Designing a minibinder against a bacterial nucleotidyltransferase domain

Burying a hydrophobic side chain is usually favorable, whereas burying a carboxylate without a partner is costly, and a surface bearing both forces a binder to reconcile the two. Such a site, with acidic residues among aromatic and aliphatic ones, was presented by a polymerase beta nucleotidyltransferase domain-containing protein from Actinomycetota. All binding outcomes here came from assessing the interfaces of computed structures, and nothing was measured.

Target sequence: MIVVIPGALRGEIIDVLRGAGARFAFLHGSRASGACRPDSDVDVAAWWPGRAPQSFDVLLPPCVDLMVLNHAPLELAGRVALGGVLLFDDDPPARVHWVATTRKIYADELPRIRRSHREFMESMLRGR

Starting binder: QETIDEIIKRVAKRAARKPFNIFTFEYYFLELIQYLDKHGIEVDSEEELRKEFLEYVKKFKKEQ

Folding the sequences together gives this model.
């Protein structure tokens, strides 16, 4: 059992995202993995055809953190493509294409992503 | 009305729950900048805002 959100909240998230024009969305983060605390935010990632909104222009409940996949960093988008739990899918061809493309690019870029993470952590350990 | 400090903390909490690297940090910092711009909140120094934002992200990551 990896989806741990109330059905009413799930329904509201789907309705709001559809109303905003999103074609598919995923649950990700701790709630998708089952490692959440009861008071944890709900991490949702959604995709738009054409021009996507900014996350803060989509009016979701305060406990929901929306990531707009169209302009998400590859590391975040890749993790969603690999391990996200589908909330809804109104455009299966677009979803399949996005997932496959994102997974391939993520795999190809993984060494650079890991190197960038290491360098960033080393910079922070040196004091800034 | 939400103060600039409250906005910084809220966005930093979102960033802290994500994989910690320069690309994810920059994404959330850009969201912070765009949010402030949309609401007409002027920032005296983007560089100082960035430092403050980074400190909150580090703080919230330690609290996980």
């Amino acid at each position: 059992m990896i989806v741990v959100i109330p059905g009413a909240l799930r329904g509201e998230i789907i309705d709001v995202l559809r109303g905003a024009g999103a074609r598919f969305a995923f649950l990700h983060g701790s709630r998708a993995s089952g490692a959440c605390r009861p008071d944890s935010d709900v991490d949702v990632a959604a995709w738009w055809p054409g021009r996507a909104p900014q996350s803060f222009d989509v009016l979701l409940p305060p406990c929901v953190d929306l990531m707009v996949l169209n302009h998400a960093p590859l590391e975040l988008a890749g993790r969603v493509a690999l391990g996200g739990v589908l909330l809804f899918d109104d455009d299966p061809p677009a979803r399949v294409h996005w997932v496959a493309t994102t997974r391939k690019i993520y795999a190809d870029e993984l060494p650079r992503i890991r190197r960038s993470h290491r360098e960033f952590m080393e910079s922070m350990l040196r004091g800034r | 009305q939400e103060t600039i400090d409250e906005i910084i903390k809220r966005v930093a909490k979102r960033a802290a729950r994500k994989p910690f690297n320069i690309f994810t940090f920059e994404y959330y910092f850009l969201e912070l900048i765009q949010y402030l711009d949309k609401h007409g909140i002027e920032v005296d120094s983007e560089e100082e805002l960035r430092k403050e934002f980074l400190e909150y992200v580090k703080k919230f990551k330690k609290e996980q």

The 64-residue binder approached the target with three helices and a loop. Binder R14 and R17, in the first helix, and K18, in the loop, faced the target's acidic cluster of D41, D43 and D65. The binder's second helix ran from target F120 past L76 and P73 to F56, while its third touched target M124. Each mutant was made from, and compared with, the best design so far, called the incumbent.

The mutant F20L/T24Y/H39R was predicted to be neutral. In the binder's loop, L20 still lay against target F120, M121 and M124, but the backbone hydrogen bond to target H117 disappeared. Binder Y24 met target L76 as threonine had, and binder R39 found no lasting partner. The hydrophobic contacts had largely survived, and the starting design remained the incumbent.

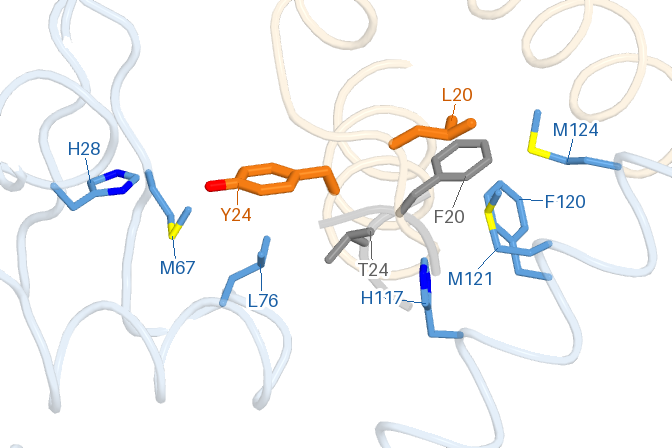
F20L and T24Y near target L76, H117, F120, M121 and M124, with old side chains in gray, new ones in orange and target residues in blue. In every panel, a dashed line is a polar contact in that particular model; some don't hold up in repeat predictions, and the text doesn't count them.

With Y27A/Y28E/K38E, predicted affinity fell. Binder Y27 had rested on target A72 and P73, Y28 had grazed target D65 and L76, and K38 had paired with target D57. The mutant could not be placed reliably, so its contacts were unknown. Losing a ring and bringing carboxylates toward target aspartates were both plausible penalties.

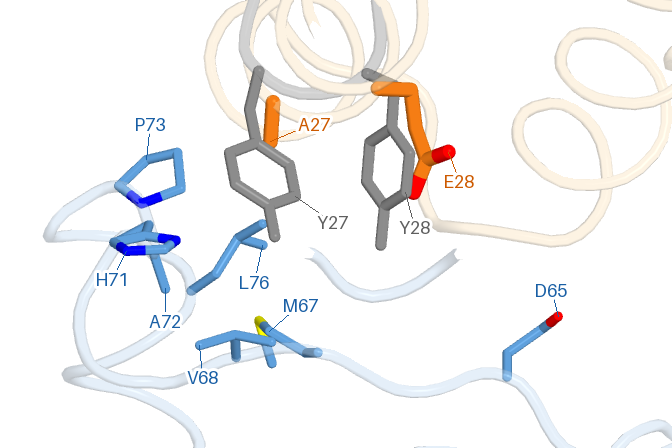
Y27A and Y28E with target D65, A72, P73 and L76.

R14L/R17E/E31L underperformed in silico and yielded no dependable complex. It removed both arginines from the target's acidic cluster, reversing the charge of one, and took away the group through which binder E31 had hydrogen-bonded to target S55. Repulsion was a reasonable suspect, although the replacements could not be separated.

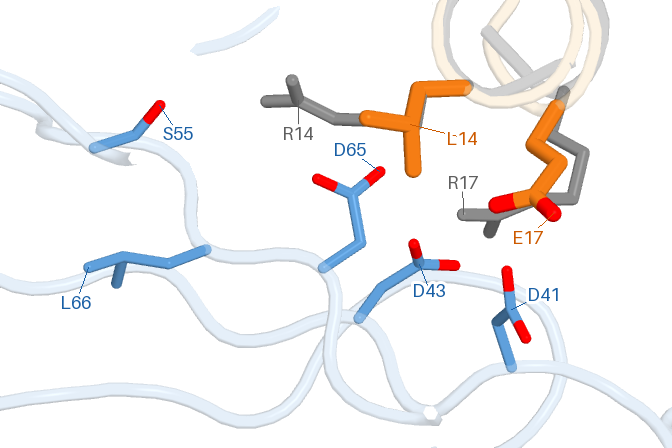
R17E and R14L, laid onto the earlier design's pose, with target D41, D43, D65 and L66.

K18R/F25L left predicted affinity about unchanged. The binder shifted, and its R18 kept the salt bridge to target D43 while losing the lysine's contacts with target D65 and L76. Binder L25 took over the packing against target F120, and the backbone of target V68 gained a hydrogen bond from binder Y27. Gains and losses may have balanced, and the incumbent stayed.

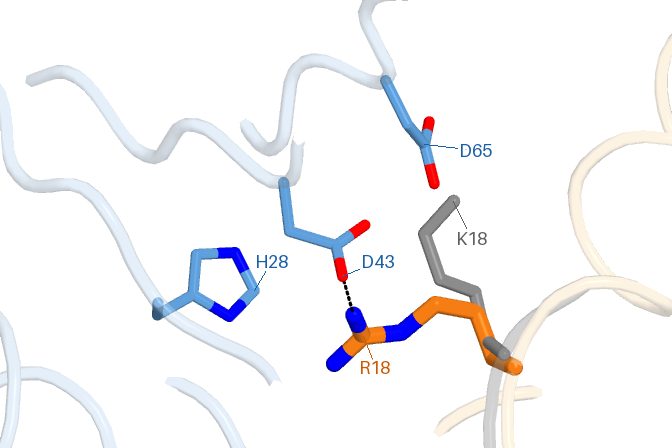
K18R with target H28, D43 and D65, the old binder laid onto the new pose.

The loop mutant K18L/N21Q was predicted to be deleterious, and its position on the target was uncertain. Leucine could not reproduce the salt bridges from binder K18 to target D43 and D65. Glutamine lengthened the amide that had hydrogen-bonded to target E75, which might also have mattered.

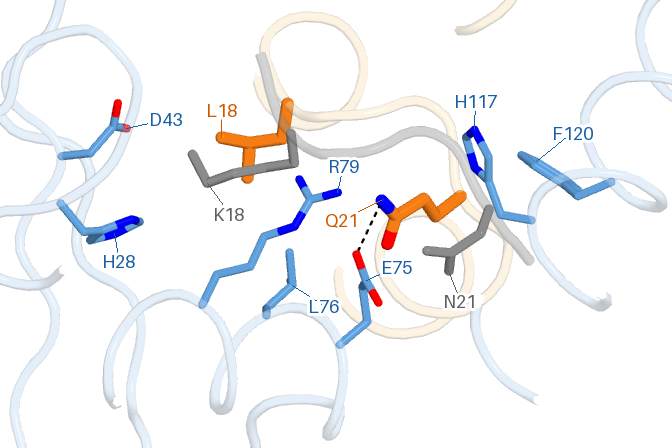
N21Q and K18L among target D43, E75, L76 and H117.

In the third helix, E55F/K58R was expected to be neither stronger nor weaker as a binder. Binder position 55 made no persistent contact before or after. Binder R58 still lay against target M124 and added a hydrogen bond to its backbone, but this peripheral gain did not displace the incumbent.

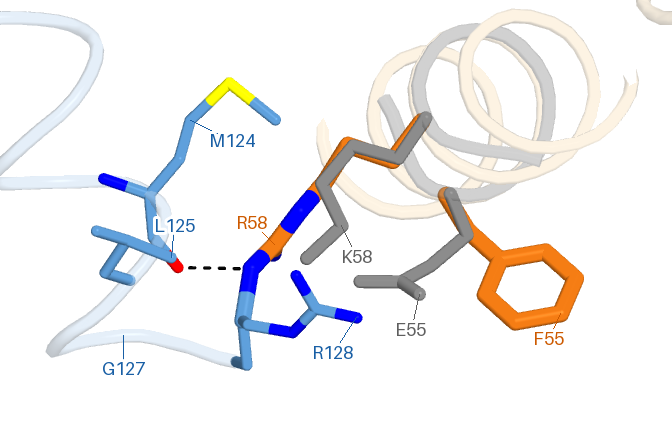
K58R and E55F near target M124, L125, G127 and R128.

R17V/E31K/K38R performed like the incumbent in silico and was set aside. Binder V17 gave up the arginine's salt bridges, but K31 turned from target S55 to pair with target D65 and bond to the backbone of L66. Binder R14 picked up target D41, and R38 preserved the pairing with target D57. Other cations had apparently covered for the missing arginine.

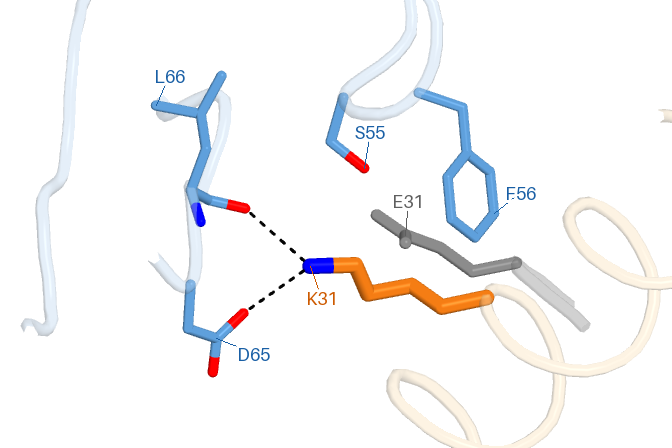
E31K with target S55, F56, D65 and L66.

R14P/Y28I/E31K was predicted to impair binding, and no trustworthy arrangement emerged. Binder R14 had paired with target D65 and bonded to the backbone of L66; proline could do neither and tends to disrupt helices. Since E31K had just been tolerated in other company, suspicion fell on the proline or on the loss of the binder's Y28 ring.

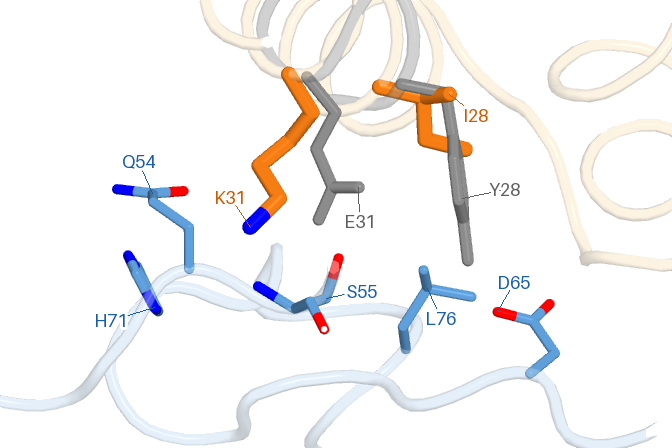
E31K and Y28I, laid onto the earlier design's pose, with target Q54, S55, D65, H71 and L76.

Predicted affinity dropped for K18W/Y27T, whose placement was unresolved. Tryptophan put uncharged bulk where the binder's lysine had met target D43 and D65. Threonine was probably too short to cover target A72 and P73 as tyrosine had. Either change could have been responsible.

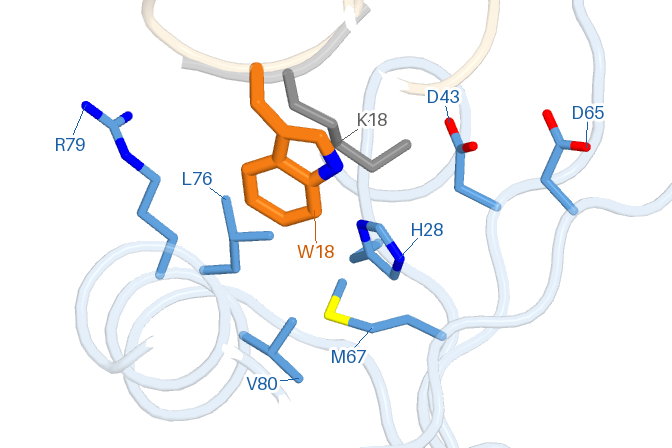
K18W with target D43, D65, M67 and L76.

Y27M/Y28A was expected to be a weaker binder. It stripped the second helix of adjacent rings, one lying on target A72 and P73 and one skimming target D65 and L76. No reliable structure of the complex resulted, but the outcome suggested that a flexible hydrophobic chain at binder position 27 could not make up for the pair.

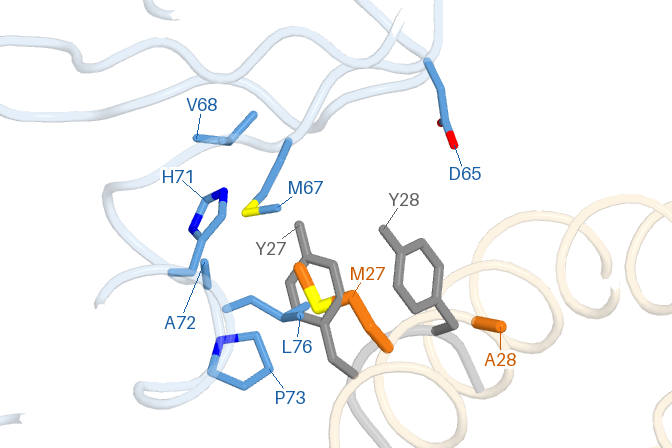
Y27M and Y28A with target D65, M67, A72, P73 and L76.

I22L/F25V was predicted to be neutral and was not retained. Both new binder side chains touched target F120, just as their predecessors had. This patch seemed to accept nonpolar groups of various shapes. Binder R17 also lost its salt bridges to target D43 and D65, at no evident cost.

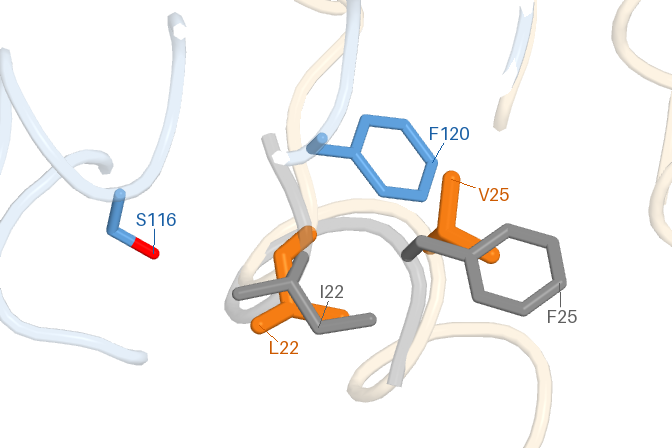
I22L and F25V beside target S116 and F120.

K18E/Y35E underperformed in silico, leaving the binding geometry in doubt. One glutamate replaced the binder lysine that had paired with target D43 and D65; the other replaced a ring lying on target F56. Added negative charge probably suited this acidic site poorly.

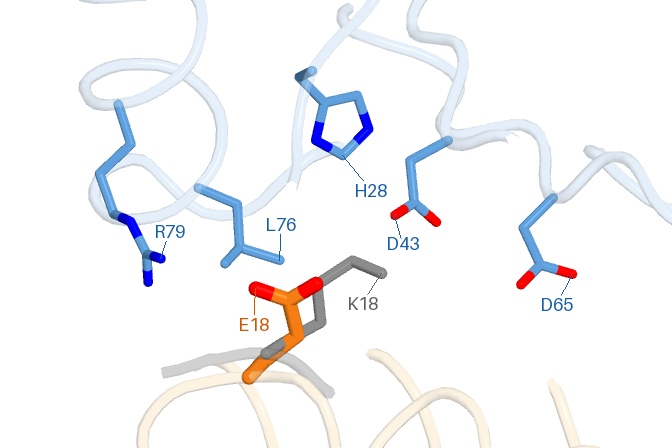
K18E with target H28, D43, D65, L76 and R79.

For R14E/Y27F, predicted affinity fell, again without a credible complex. Phenylalanine kept the ring that had met target A72 and P73 and dropped only the hydroxyl, whereas glutamate reversed the charge facing target D65. The reversal was the more drastic change, so this mutant could not establish whether the hydroxyl was needed.

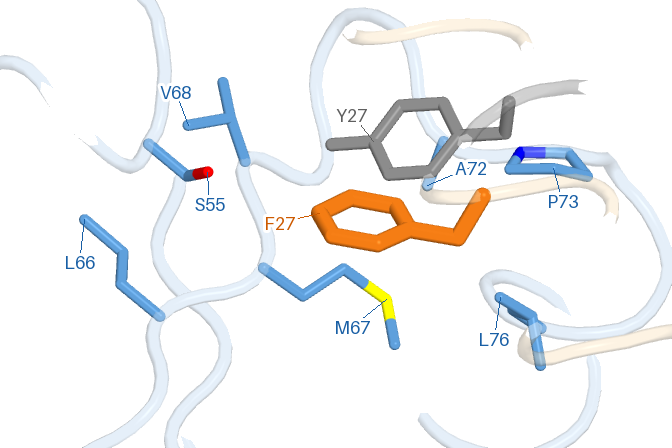
Y27F with target M67, V68, A72, P73 and L76.

F20Y/N21T made no appreciable difference to predicted binding, and the incumbent stood. Binder Y20 preserved the phenylalanine's contacts with target H117, F120, M121 and M124. Binder T21 hydrogen-bonded to target E75 as asparagine had. Both replacements evidently conserved the existing chemistry.

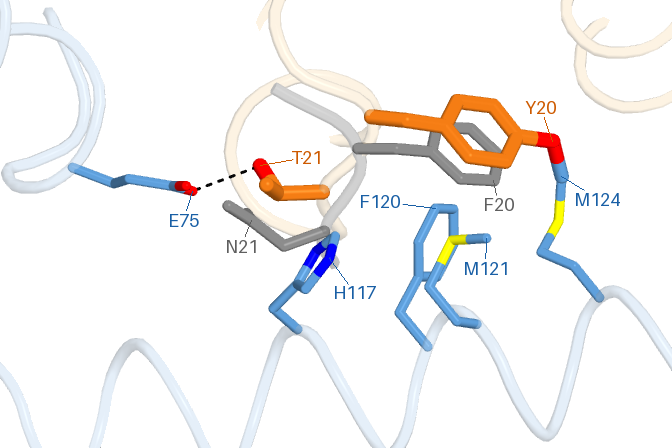
F20Y and N21T with target E75, H117, F120, M121 and M124.

R17S/P19N/Y27V was predicted to be deleterious and could not be positioned with confidence. Binder P19 had nestled against target E75, L76 and R79, and asparagine may have loosened the loop. Serine lacked the arginine's charge, and valine offered target A72 and P73 less surface than tyrosine. Because binder R17 had been dispensable in another mutant, the other two changes were likelier causes.

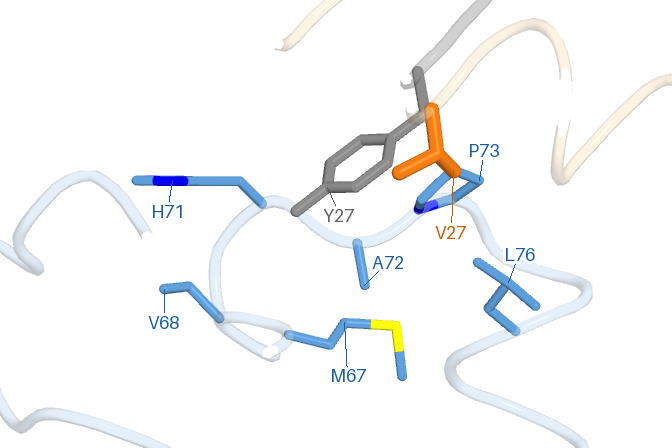
Y27V with target M67, V68, H71, A72, P73 and L76.

T24Y/Q34M outperformed the incumbent by a wide margin in silico and replaced it. Binder Y24 remained on target L76, while M34 lay against target Q54 and H71 instead of F56, the glutamine's partner. Target F56 now met binder V11 and R14, and binder K18 took over from R14 in packing against target D65. Methionine's flexible, nonpolar chain may have allowed a snugger fit. T24Y had earlier appeared in a neutral mutant, which pointed toward Q34M or the combination, but neither was tested alone.

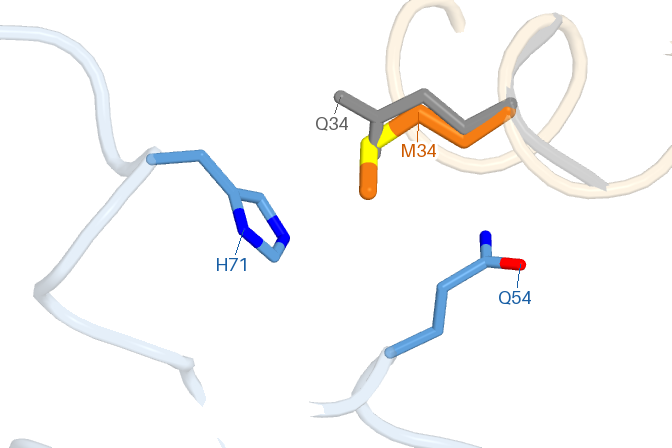
Q34M with target Q54 and H71, the old binder laid onto the new pose.

Added to this new incumbent, N21T/Y35G was predicted to impair binding severely. Binder T21 settled against target H117, which the asparagine had by now only brushed. Binder G35 lost the tyrosine's packing on target F56 and its backbone hydrogen bond to target Q54. Binder V11 and R14 also left F56, so a broader release of that target ring may have caused the decline.

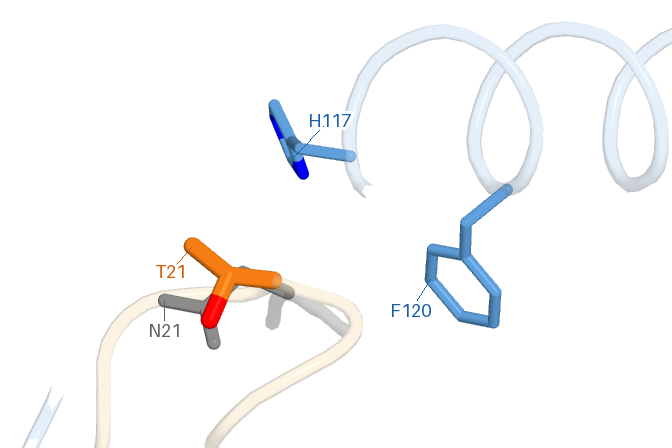
N21T beside target H117 and F120.

L30T/Y35G/H39R raised predicted affinity sharply and became the incumbent. Binder T30 gave up the leucine's contact with target H71, and G35 scarcely reached target Q54 and F56. However, binder R39, unlike the histidine, formed a salt bridge with target D57, and binder R10 gained a hydrogen bond to the backbone of target F56. This time binder V11 and R14 stayed on that ring. The new polar contacts plausibly helped, yet Y35G had also accompanied a steep fall and H39R a neutral result, so their effects appeared to depend on context.

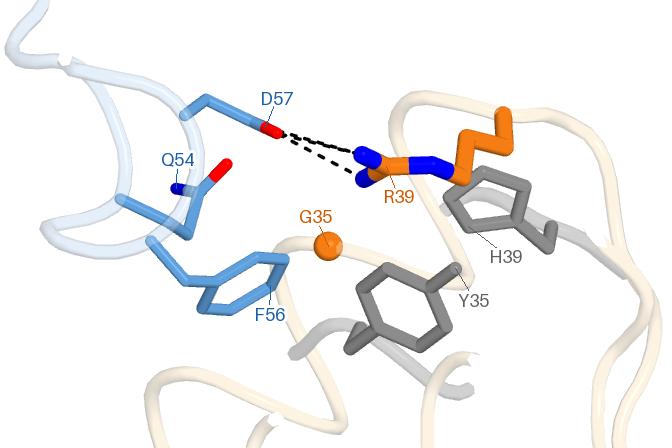
Y35G and H39R with target Q54, F56 and D57.

R14M/F23Q was expected to be a much weaker binder and was discarded. Binder M14 still lay on target F56, though without the arginine's charge. Binder Q23 kept contact with target E75 and L76 but lost I113, which the phenylalanine had reached. Binder E31 also stopped packing against target S55 and H71. A polar amide on a hydrophobic patch and a missing cation were both possible explanations.

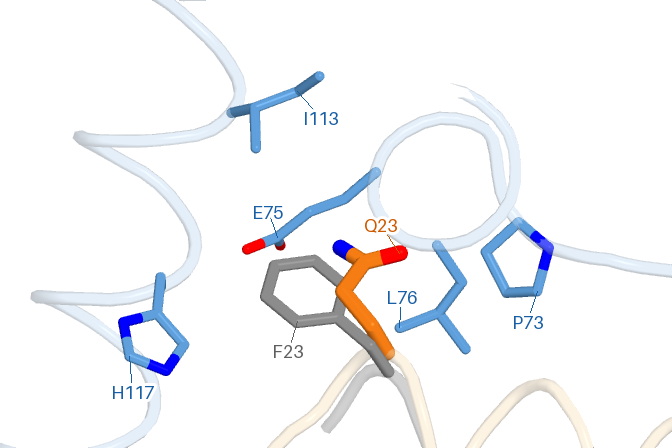
F23Q with target P73, E75, L76, I113 and H117.

The best design overall carried T24Y/L30T/Q34M/Y35G/H39R. Its interface was modelled with confidence, and it was predicted to bind far better than the starting design.

Final binder: QETIDEIIKRVAKRAARKPFNIFYFEYYFTELIMGLDKRGIEVDSEEELRKEFLEYVKKFKKEQ

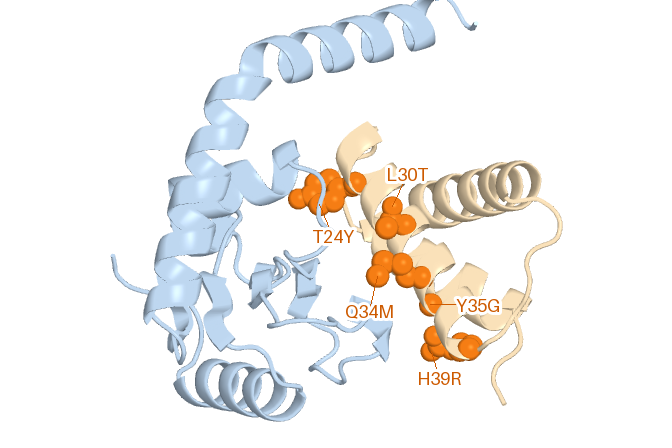
The whole final complex, with the target in pale blue, the binder in pale orange and side chains that differ from the start as orange spheres.

The predictions favored a binder that offered cations to the target's aspartates. Binder R17 paired with target D41, and K18 with D43 and D65, while binder R10, K38 and R39 gathered around target D57. Lysine or arginine was accepted at binder position 18. Every mutant lacking R14 fared worse, although that binder residue ended up packing on target F56, alongside V11, instead of forming a salt bridge.

Between the charged regions, the models favored aromatic and nonpolar cover: binder F23 on target L76 and I113, Y24 on target L76, and M34 on target Q54 and H71. Binder Y27 spanned target M67, H71, A72 and P73 and bonded to the backbone of V68. Binder Y28 supplied a hydrogen bond to target D65, and E31 bonded to target S55 and H71. Binder positions 20, 22 and 25, near target F120, tolerated conservative hydrophobic exchanges.

The predictions argued against new carboxylates facing the target's aspartates, loss of the positive charge at binder position 14 or 18, removal of Y27 or Y28, and a polar side chain at position 23. Because every mutant combined replacements, these were recurring or chemically plausible associations, and none was an isolated effect.